# Substitutions in a minibinder against a Chloroflexota protein

The target is a pyridoxamine 5'-phosphate oxidase N-terminal domain-containing protein from unclassified Chloroflexota.

Target sequence: MSDAEKREEFLKQGNVAVLATVDTKGRAHAAPIWYLYEGGQFIMATGRGSQKHKNVEAHPDVTLVVDDRTVPYYAVMARGRVEIGPRLTEEERTRMAVRYLGEELGRTYIARTQGENSVSIRLRPRKIIEYSGRAGRREGG

Starting binder sequence: DDDDEEDALFVLVELYFDLLQKILKAASSSSSSDDSSSSDDLDSLLEQLERLGQAIIEAMMSDLM

Computed backbone of the complex, before any changes:
């Protein structure tokens, strides 16, 4: 399996990412976020008016970190400029929730939440950096 | 008079308690059938509870930032 295929398989596993942003006062902010990785982009959502939303609206350059904290440790850091858009479709919301909570809980969660009050955050990375504790290989930007 | 909107954290906590009740019911029902089958179902519910607990922690961390 190629390095790019291994990275894609890792990103599809559903490890929770950390979205690093800058707030309106120039301070660093980091928070967990769910994502889908499809077609070379990271698809995320956040509540309208949330701290994540305010931050990316003011400062769209972000870093998204996805890591596996078990040996042999692996991490992907994706950097770029996000695009803020309309809330995710019902199908996208469902795929995301099912990935992180499983089929039954995910569908129940979607039925009970108000995705109407959310925006999408889409990141097509300009730079990807990988760390592997075992391979020792690192790809810069 | 209801202008409260459910947020992700509140829903996750509700689901957590719902799932906990299912687990307690499954554990008390283990004497009615094959223990091996009941143990597999209980393991699945416990795994789901762990995932949901992690999601709650992550949502709380997002709100604190």
């Amino acid at each position: 399996m190629s390095d790019a295929e291994k990275r894609e398989e890792f990103l599809k596993q559903g490890n929770v990412a950390v979205l690093a942003t800058v707030d309106t006062k120039g301070r660093a902010h980091a928070a967990p976020i769910w994502y889908l990785y499809e077609g070379g982009q990271f698809i995320m959502a956040t509540g309208r008016g949330s701290q994540k939303h305010k931050n990316v609206e003011a400062h769209p350059d972000v870093t998204l970190v996805v890591d596996d904290r078990t040996v042999p440790y692996y991490a992907v850091m994706a950097r770029g400029r996000v695009e803020i858009g309309p809330r995710l479709t019902e199908e996208e919301r469902t795929r995301m929730a099912v990935r992180y909570l499983g089929e039954e809980l995910g569908r129940t969660y979607i039925a009970r939440t108000q995705g109407e009050n959310s925006v999408s955050i889409r990141l097509r990375p300009r730079k990807i950096i990988e760390y592997s504790g075992r391979a020792g290989r690192r790809e810069g930007g | 008079d209801d202008d409260d909107e459910e947020d992700a954290l509140f829903v996750l906590v509700e689901l957590y308690f719902d799932l906990l009740q299912k687990i307690l019911k499954a554990a008390s029902s283990s004497s009615s059938s094959d223990d091996s089958s009941s143990s597999d179902d209980l393991d699945s519910l416990l795994e789901q509870l762990e995932r949901l607990g992690q999601a709650i922690i992550e949502a709380m961390m997002s709100d604190l930032m």

Every structure and binding outcome described here is a computational prediction, not a measurement.

1. The first variant is Leu12→His + Glu14→Lys + Met65→Lys. The starting binder, which serves as the reference, has no reliable placement on the target, so these residues have no assignable partners. Predicted binding deteriorates. The variant cannot be placed reliably either, leaving the loss unexplained, and the substitutions are dropped.

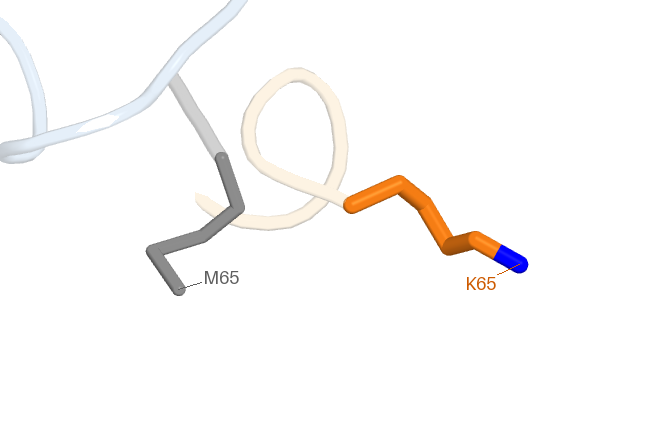
Met65→Lys, with the old binder laid onto the new pose, the old side chain gray and the new one orange; target residues, otherwise blue, are too distant to appear. Each close-up shows one of several predicted models, with close polar atoms joined by dashes; only those that persist from model to model count as bonds in the text.

2. Phe10→Lys + Asp18→Glu alters two first-helix residues, again without known partners. With these substitutions, the complex is expected to be more stable, and the variant becomes the reference. The binder now adopts a defined pose, in which Glu18 forms a salt bridge with target Arg112 and Lys10 makes no consistent contact. Glutamate's extra methylene may help it reach the arginine, although replacing the hydrophobic Phe10 could also matter.

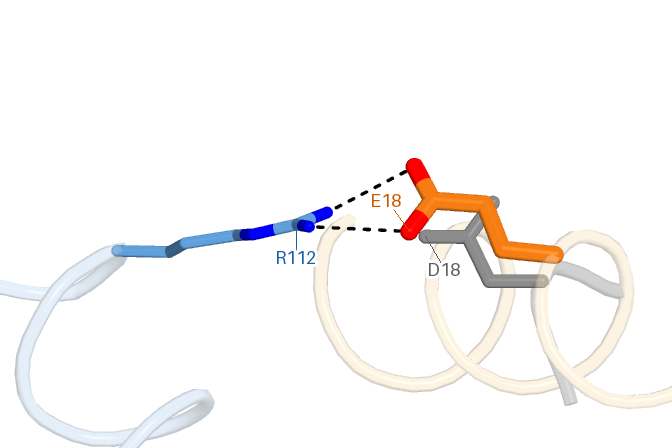
Asp18→Glu beside target Arg112.

3. Leu12→His + Arg51→Lys replaces residues resting against target Tyr109 and Leu101, respectively. This variant is predicted to bind far worse and is set aside. Its pose is no longer dependable, possibly because polar histidine is a poor replacement for leucine against the tyrosine ring.

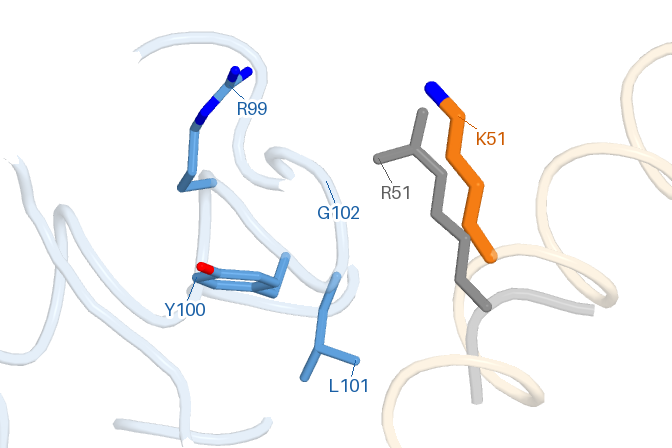
Arg51→Lys, overlaid on the reference pose near target Arg99 to Gly102.

4. In Glu14→Asp + Arg51→Leu + Met61→Leu, the original glutamate has no regular partner, while the arginine lies on target Leu101 and the methionine on target Pro32. Modelled binding is essentially unchanged, and the reference stands. Asp14 remains free and both leucines preserve the earlier packing, suggesting that these sites need hydrocarbon surface more than a charge or a sulfur atom.

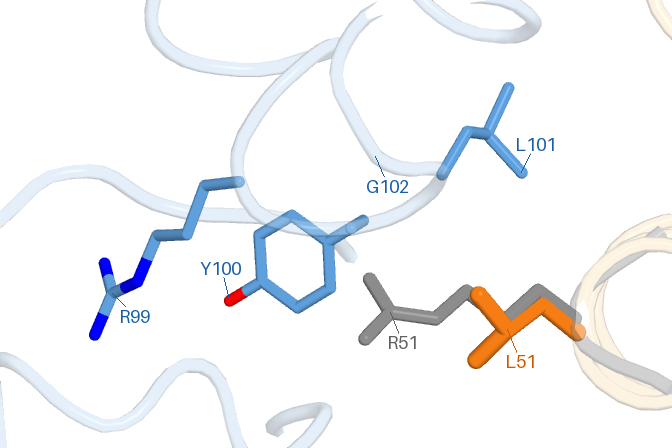
Arg51→Leu with target Arg99, Tyr100, Leu101 and Gly102.

5. Next comes Leu15→Met + Leu24→Lys + Met65→Asn. Leu15 contacts target Tyr109 and Arg112, and Leu24 has no consistent partner. The terminal Met65 lies along target His29, Ala30 and Ala31, its backbone hydrogen-bonded to His29. The computed complex becomes more stable, and all three substitutions are carried forward. Met15 meets target Leu105, Thr108 and Tyr109, while Asn65 stays bonded to His29 and adds a hydrogen bond to the Ala30 backbone. Either methionine's flexible fit or the new polar anchor could account for the gain.

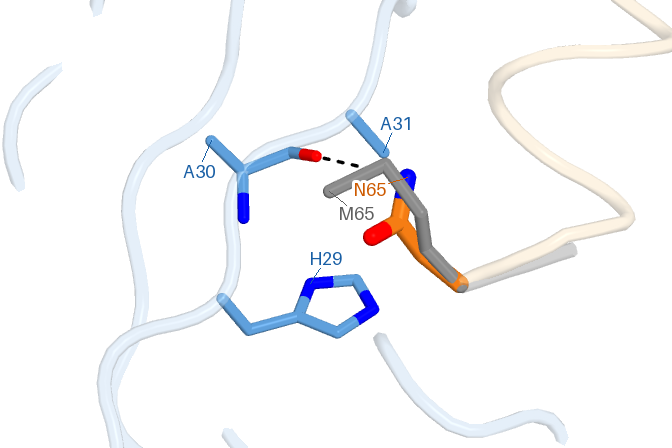
Met65→Asn beside target His29, Ala30 and Ala31.

6. Glu5→Asp + Gln48→Glu + Glu58→Gly involves both helices. Glu5 hydrogen-bonds to target Thr46, Gln48 bonds to target Glu104 and touches Leu105, and Glu58 covers target Val16 and Pro32. The variant is predicted to bind much worse and is dropped. Asp5 only grazes target Thr46 and Gly47, Gly58 scarcely reaches Pro32, and Asn65 loses its bond to target Ala30. Glu48 still meets Leu105 but brings a negative charge close to Glu104. Lost reach and repulsion probably combine, and glycine may also weaken the helix.

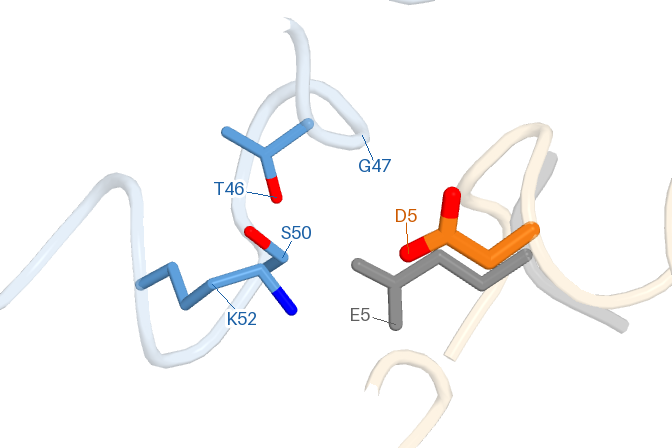
Glu5→Asp with target Thr46, Gly47, Ser50 and Lys52.

7. Glu14→Arg + Glu58→Met replaces one glutamate that brushes target Arg112 and another lying on target Val16 and Pro32. Predicted binding stays about level, so the reference is retained. Arg14 remains marginal, whereas Met58 extends the packing to target Ile33 and Trp34. Hydrogen bonds from Gln48 to target Glu104 and from Asn65 to target Ala30 disappear, perhaps offsetting the broader hydrophobic contact.

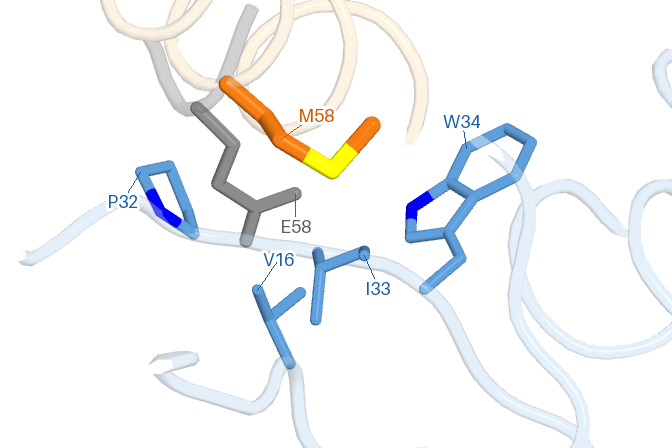
Glu58→Met with target Val16, Pro32, Ile33 and Trp34.

8. In Asp2→Tyr + Met15→Trp + Arg51→Trp, the aspartate skims the target loop from Arg48 to Ser50, the methionine sits on target Leu105, Thr108 and Tyr109, and the arginine on Leu101. The complex is expected to be far less stable, and the variant is discarded. No reliable pose emerges. Rigid indole rings may be too bulky for sites occupied by flexible chains, though no single substitution can be blamed.

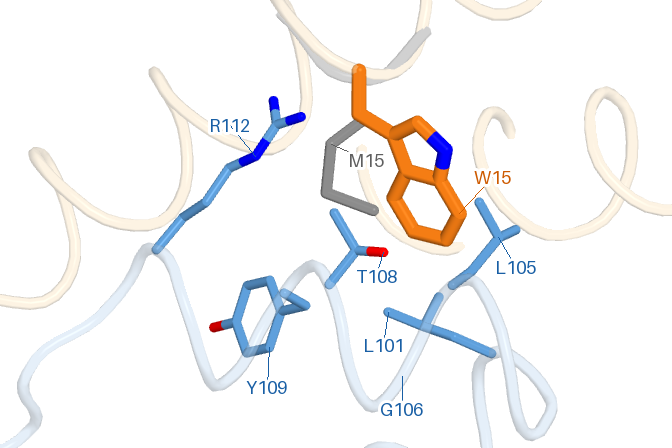
Met15→Trp, overlaid on the reference pose near target Leu105, Thr108, Tyr109 and Arg112.

9. Asp1→Trp + Arg51→Lys + Met61→Ile changes residues that respectively graze target Arg48, lean on Leu101 and cover Pro32. This variant is predicted to bind about as well, leaving the reference in place. Trp1 finds no lasting partner, Lys51 and Ile61 maintain the packing, and binder Asp4 and Val11 gain contacts with target Gly115 and Tyr109. Since Lys51 is tolerated here, His12 is the likelier cause of the loss in variant 3.

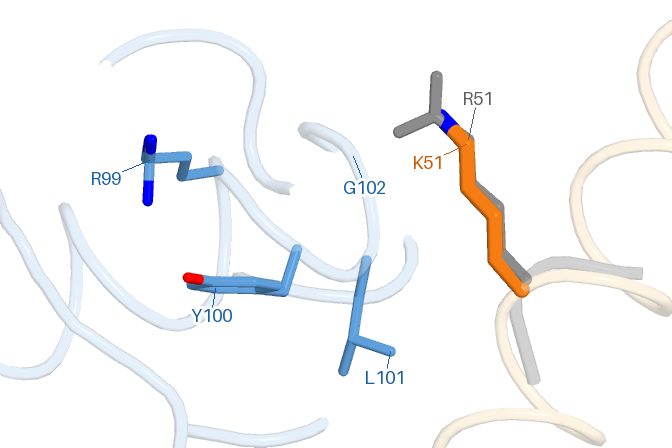
Arg51→Lys with target Arg99, Tyr100, Leu101 and Gly102.

10. Arg51→Val + Leu52→Tyr alters second-helix neighbours that contact target Leu101 and Leu105. Computed binding deteriorates sharply, and neither substitution is kept. The binder's placement becomes uncertain. Valine is short and a weaker helix former, and tyrosine may crowd the meeting of two leucines, so either could be responsible.

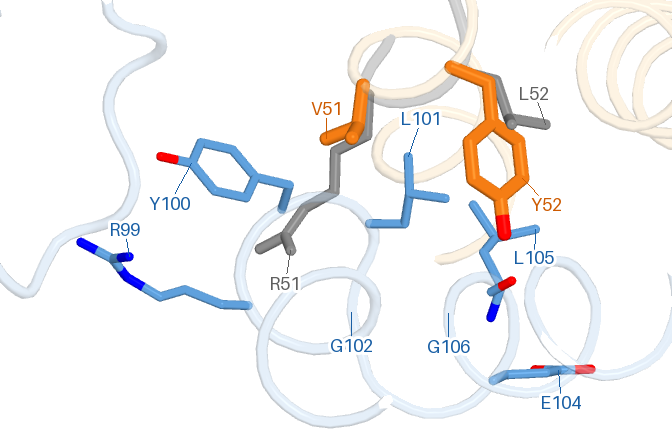
Arg51→Val + Leu52→Tyr, overlaid on the reference pose near target Leu101, Glu104 and Leu105.

11. Glu14→Tyr + Ser62→Glu replaces a residue at the fringe of target Arg112 and a serine hydrogen-bonded to target Lys52. The modelled complex is less stable, and the reference stands. Tyr14 has no regular partner. Glu62 forms a salt bridge with Lys52, but the Asn65 backbone loses its bond to target His29. Accommodating the longer side chain may disturb the nearby terminus, costing more than the ion pair returns.

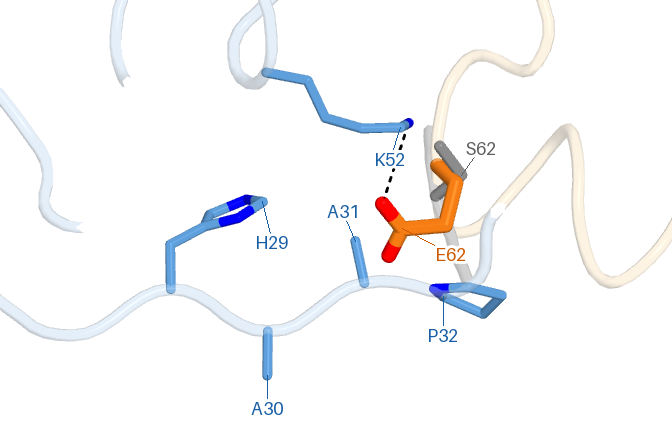
Ser62→Glu with target Lys52 and His29 to Pro32.

12. In Glu5→Ala + Lys22→His + Arg51→Ser, the original residues provide a hydrogen bond to target Thr46, a salt bridge to Glu104 and packing against Leu101. The variant is expected to bind worse and is not retained. Ala5 and His22 lack consistent contacts, Ser51 hardly reaches target Tyr100 and Leu101, and Asn65 no longer rests on target His29. The replacements seem too short, and histidine is usually uncharged.

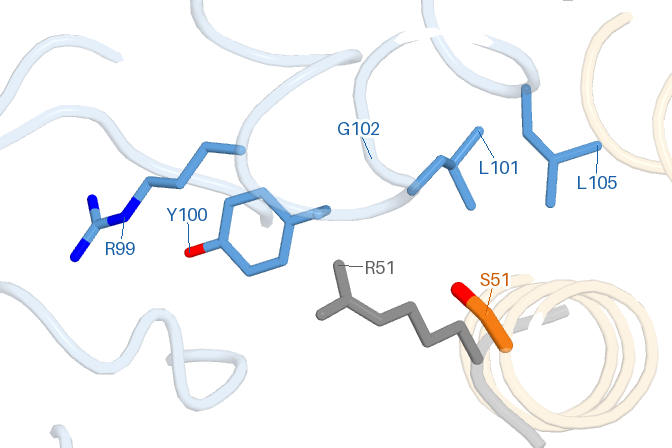
Arg51→Ser with target Arg99 to Gly102 and Leu105.

13. Asp1→Ser + Asp4→Ala + Asp7→Leu changes the acidic N-terminal end. Asp1 brushes target Arg48, Asp4 lies against target Asn117 and hydrogen-bonds to its backbone, and Asp7 has no steady partner. Predicted binding improves, giving a new reference. Ser1 is free and Ala4 makes only glancing contacts, but Leu7 settles on target Thr113 and Glu116, and Val11 gains contact with target Tyr109. Added packing, perhaps helped by less crowding of negative charge, appears to outweigh the lost hydrogen bond.

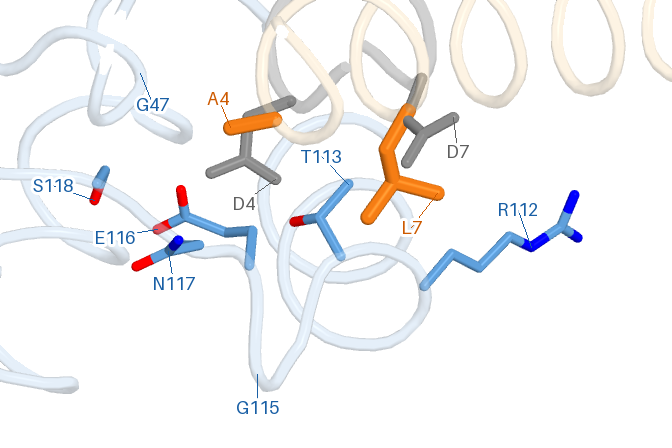
Asp4→Ala + Asp7→Leu with target Gly47, Thr113, Glu116 and Asn117.

14. The next variant is Ala4→His + Met15→Val + Glu18→Arg. Ala4 skims target Gly47, Glu116 and Asn117, Met15 spans target Leu105, Thr108 and Tyr109, and Glu18 pairs with target Arg112. The complex is predicted to be much less stable, so the reference remains. The pose is unresolved, but plausibly Arg18 repels the target arginine and valine cannot fill methionine's place.

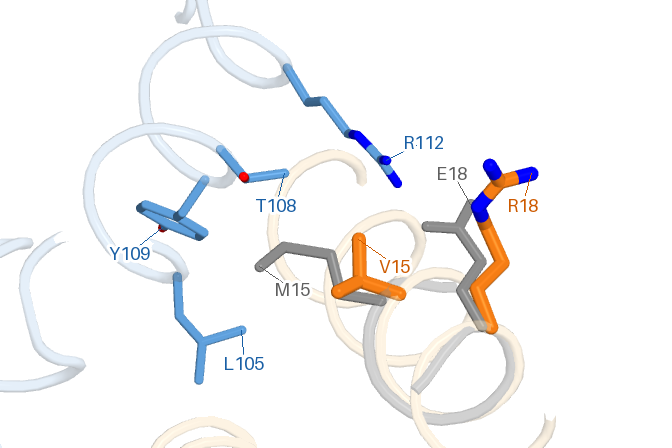
Met15→Val + Glu18→Arg, overlaid on the reference pose near target Leu105, Thr108, Tyr109 and Arg112.

15. Glu58→Thr + Asp63→Met replaces a glutamate on target Val16 and Pro32 and an aspartate without a regular partner. This variant is computed to bind better and becomes the reference. Thr58 touches only Pro32 and Met63 remains free, so the contacts do not explain the gain. Removing a charge from a nonpolar patch may help, although Met58 brings no net benefit in variant 7.

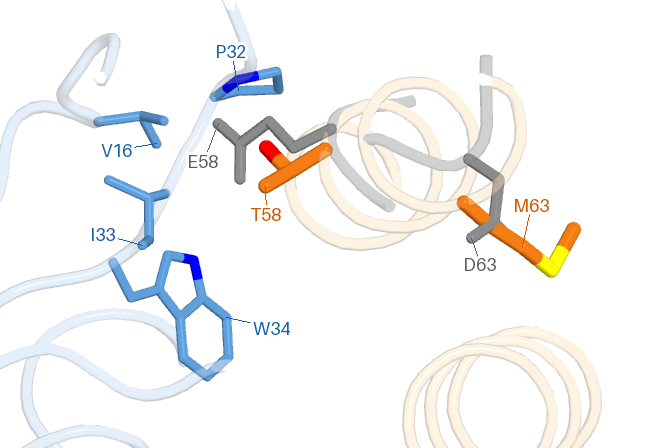
Glu58→Thr + Asp63→Met with target Val16, Pro32, Ile33 and Trp34.

16. In Leu12→Phe + Glu18→Asn + Arg51→Gln, the original residues engage target Tyr109, Arg112 and Leu101, respectively. Predicted binding deteriorates, and the variant is dropped. Phe12 reaches target Trp34 as well as Tyr109, and Gln51 stays on Leu101. However, Asn18 only grazes Arg112, and Glu5 loses its bond to the backbone of target Gly47. The missing salt bridge and hydrogen bond probably outweigh the added aromatic contact.

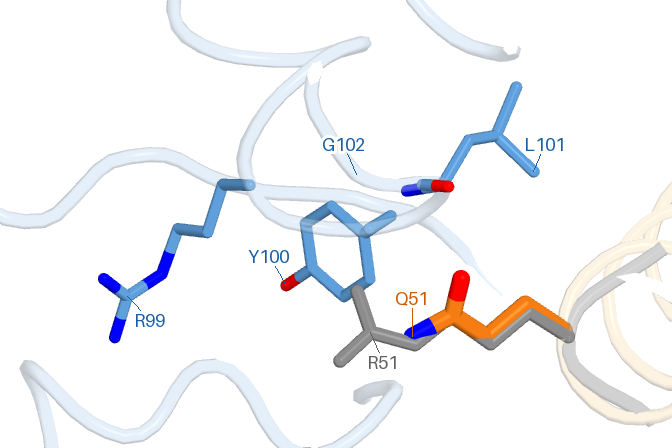
Arg51→Gln with target Arg99, Tyr100, Leu101 and Gly102.

The best design overall is variant 15, which also carries the substitutions of variants 2, 5 and 13. It is predicted to bind far better than the starting binder, with a confidently modelled interface.

Final binder sequence: SDDAEELALKVLVEMYFELLQKIKKAASSSSSSDDSSSSDDLDSLLEQLERLGQAIITAMMSMLN

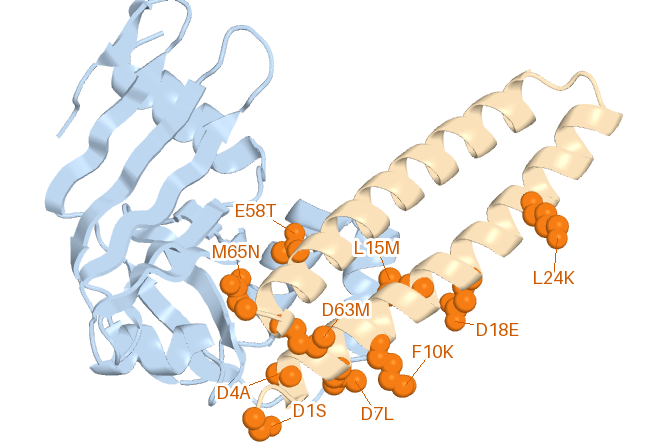
The final complex, with the target pale blue, the binder pale orange and the side chains that differ from the start shown as orange spheres.

The predictions favor a binder that lays aliphatic side chains along the target's helical surface from Leu101 to Thr113. The binder's first helix supplies Leu7, Ala8, Val11, Leu12 and Met15 around target Tyr109 and Thr113. Its second helix sets Gln48 and Leu52 on target Leu105, and Thr58 and Met61 on target Pro32. Leucine or isoleucine appears acceptable at binder position 61, while position 51 seems to need enough hydrocarbon to reach target Leu101, as arginine, lysine and leucine provide.

Around this packing, the predictions favor matched polar partners: binder Glu18 with target Arg112, Lys22 with target Glu104, and Glu5 with target Thr46, Gly47 and Lys52. At the binder's C-terminal end, Ser62 bonds to target Lys52 and Asn65 to the backbone of target Ala30.

They disfavor like charges facing target Arg112 or Glu104, shortened side chains at binder positions 5 and 22, histidine at 12, glycine at 58, and large aromatic rings at 15, 51 and 52. Because every variant combines substitutions, each of these preferences remains an inference.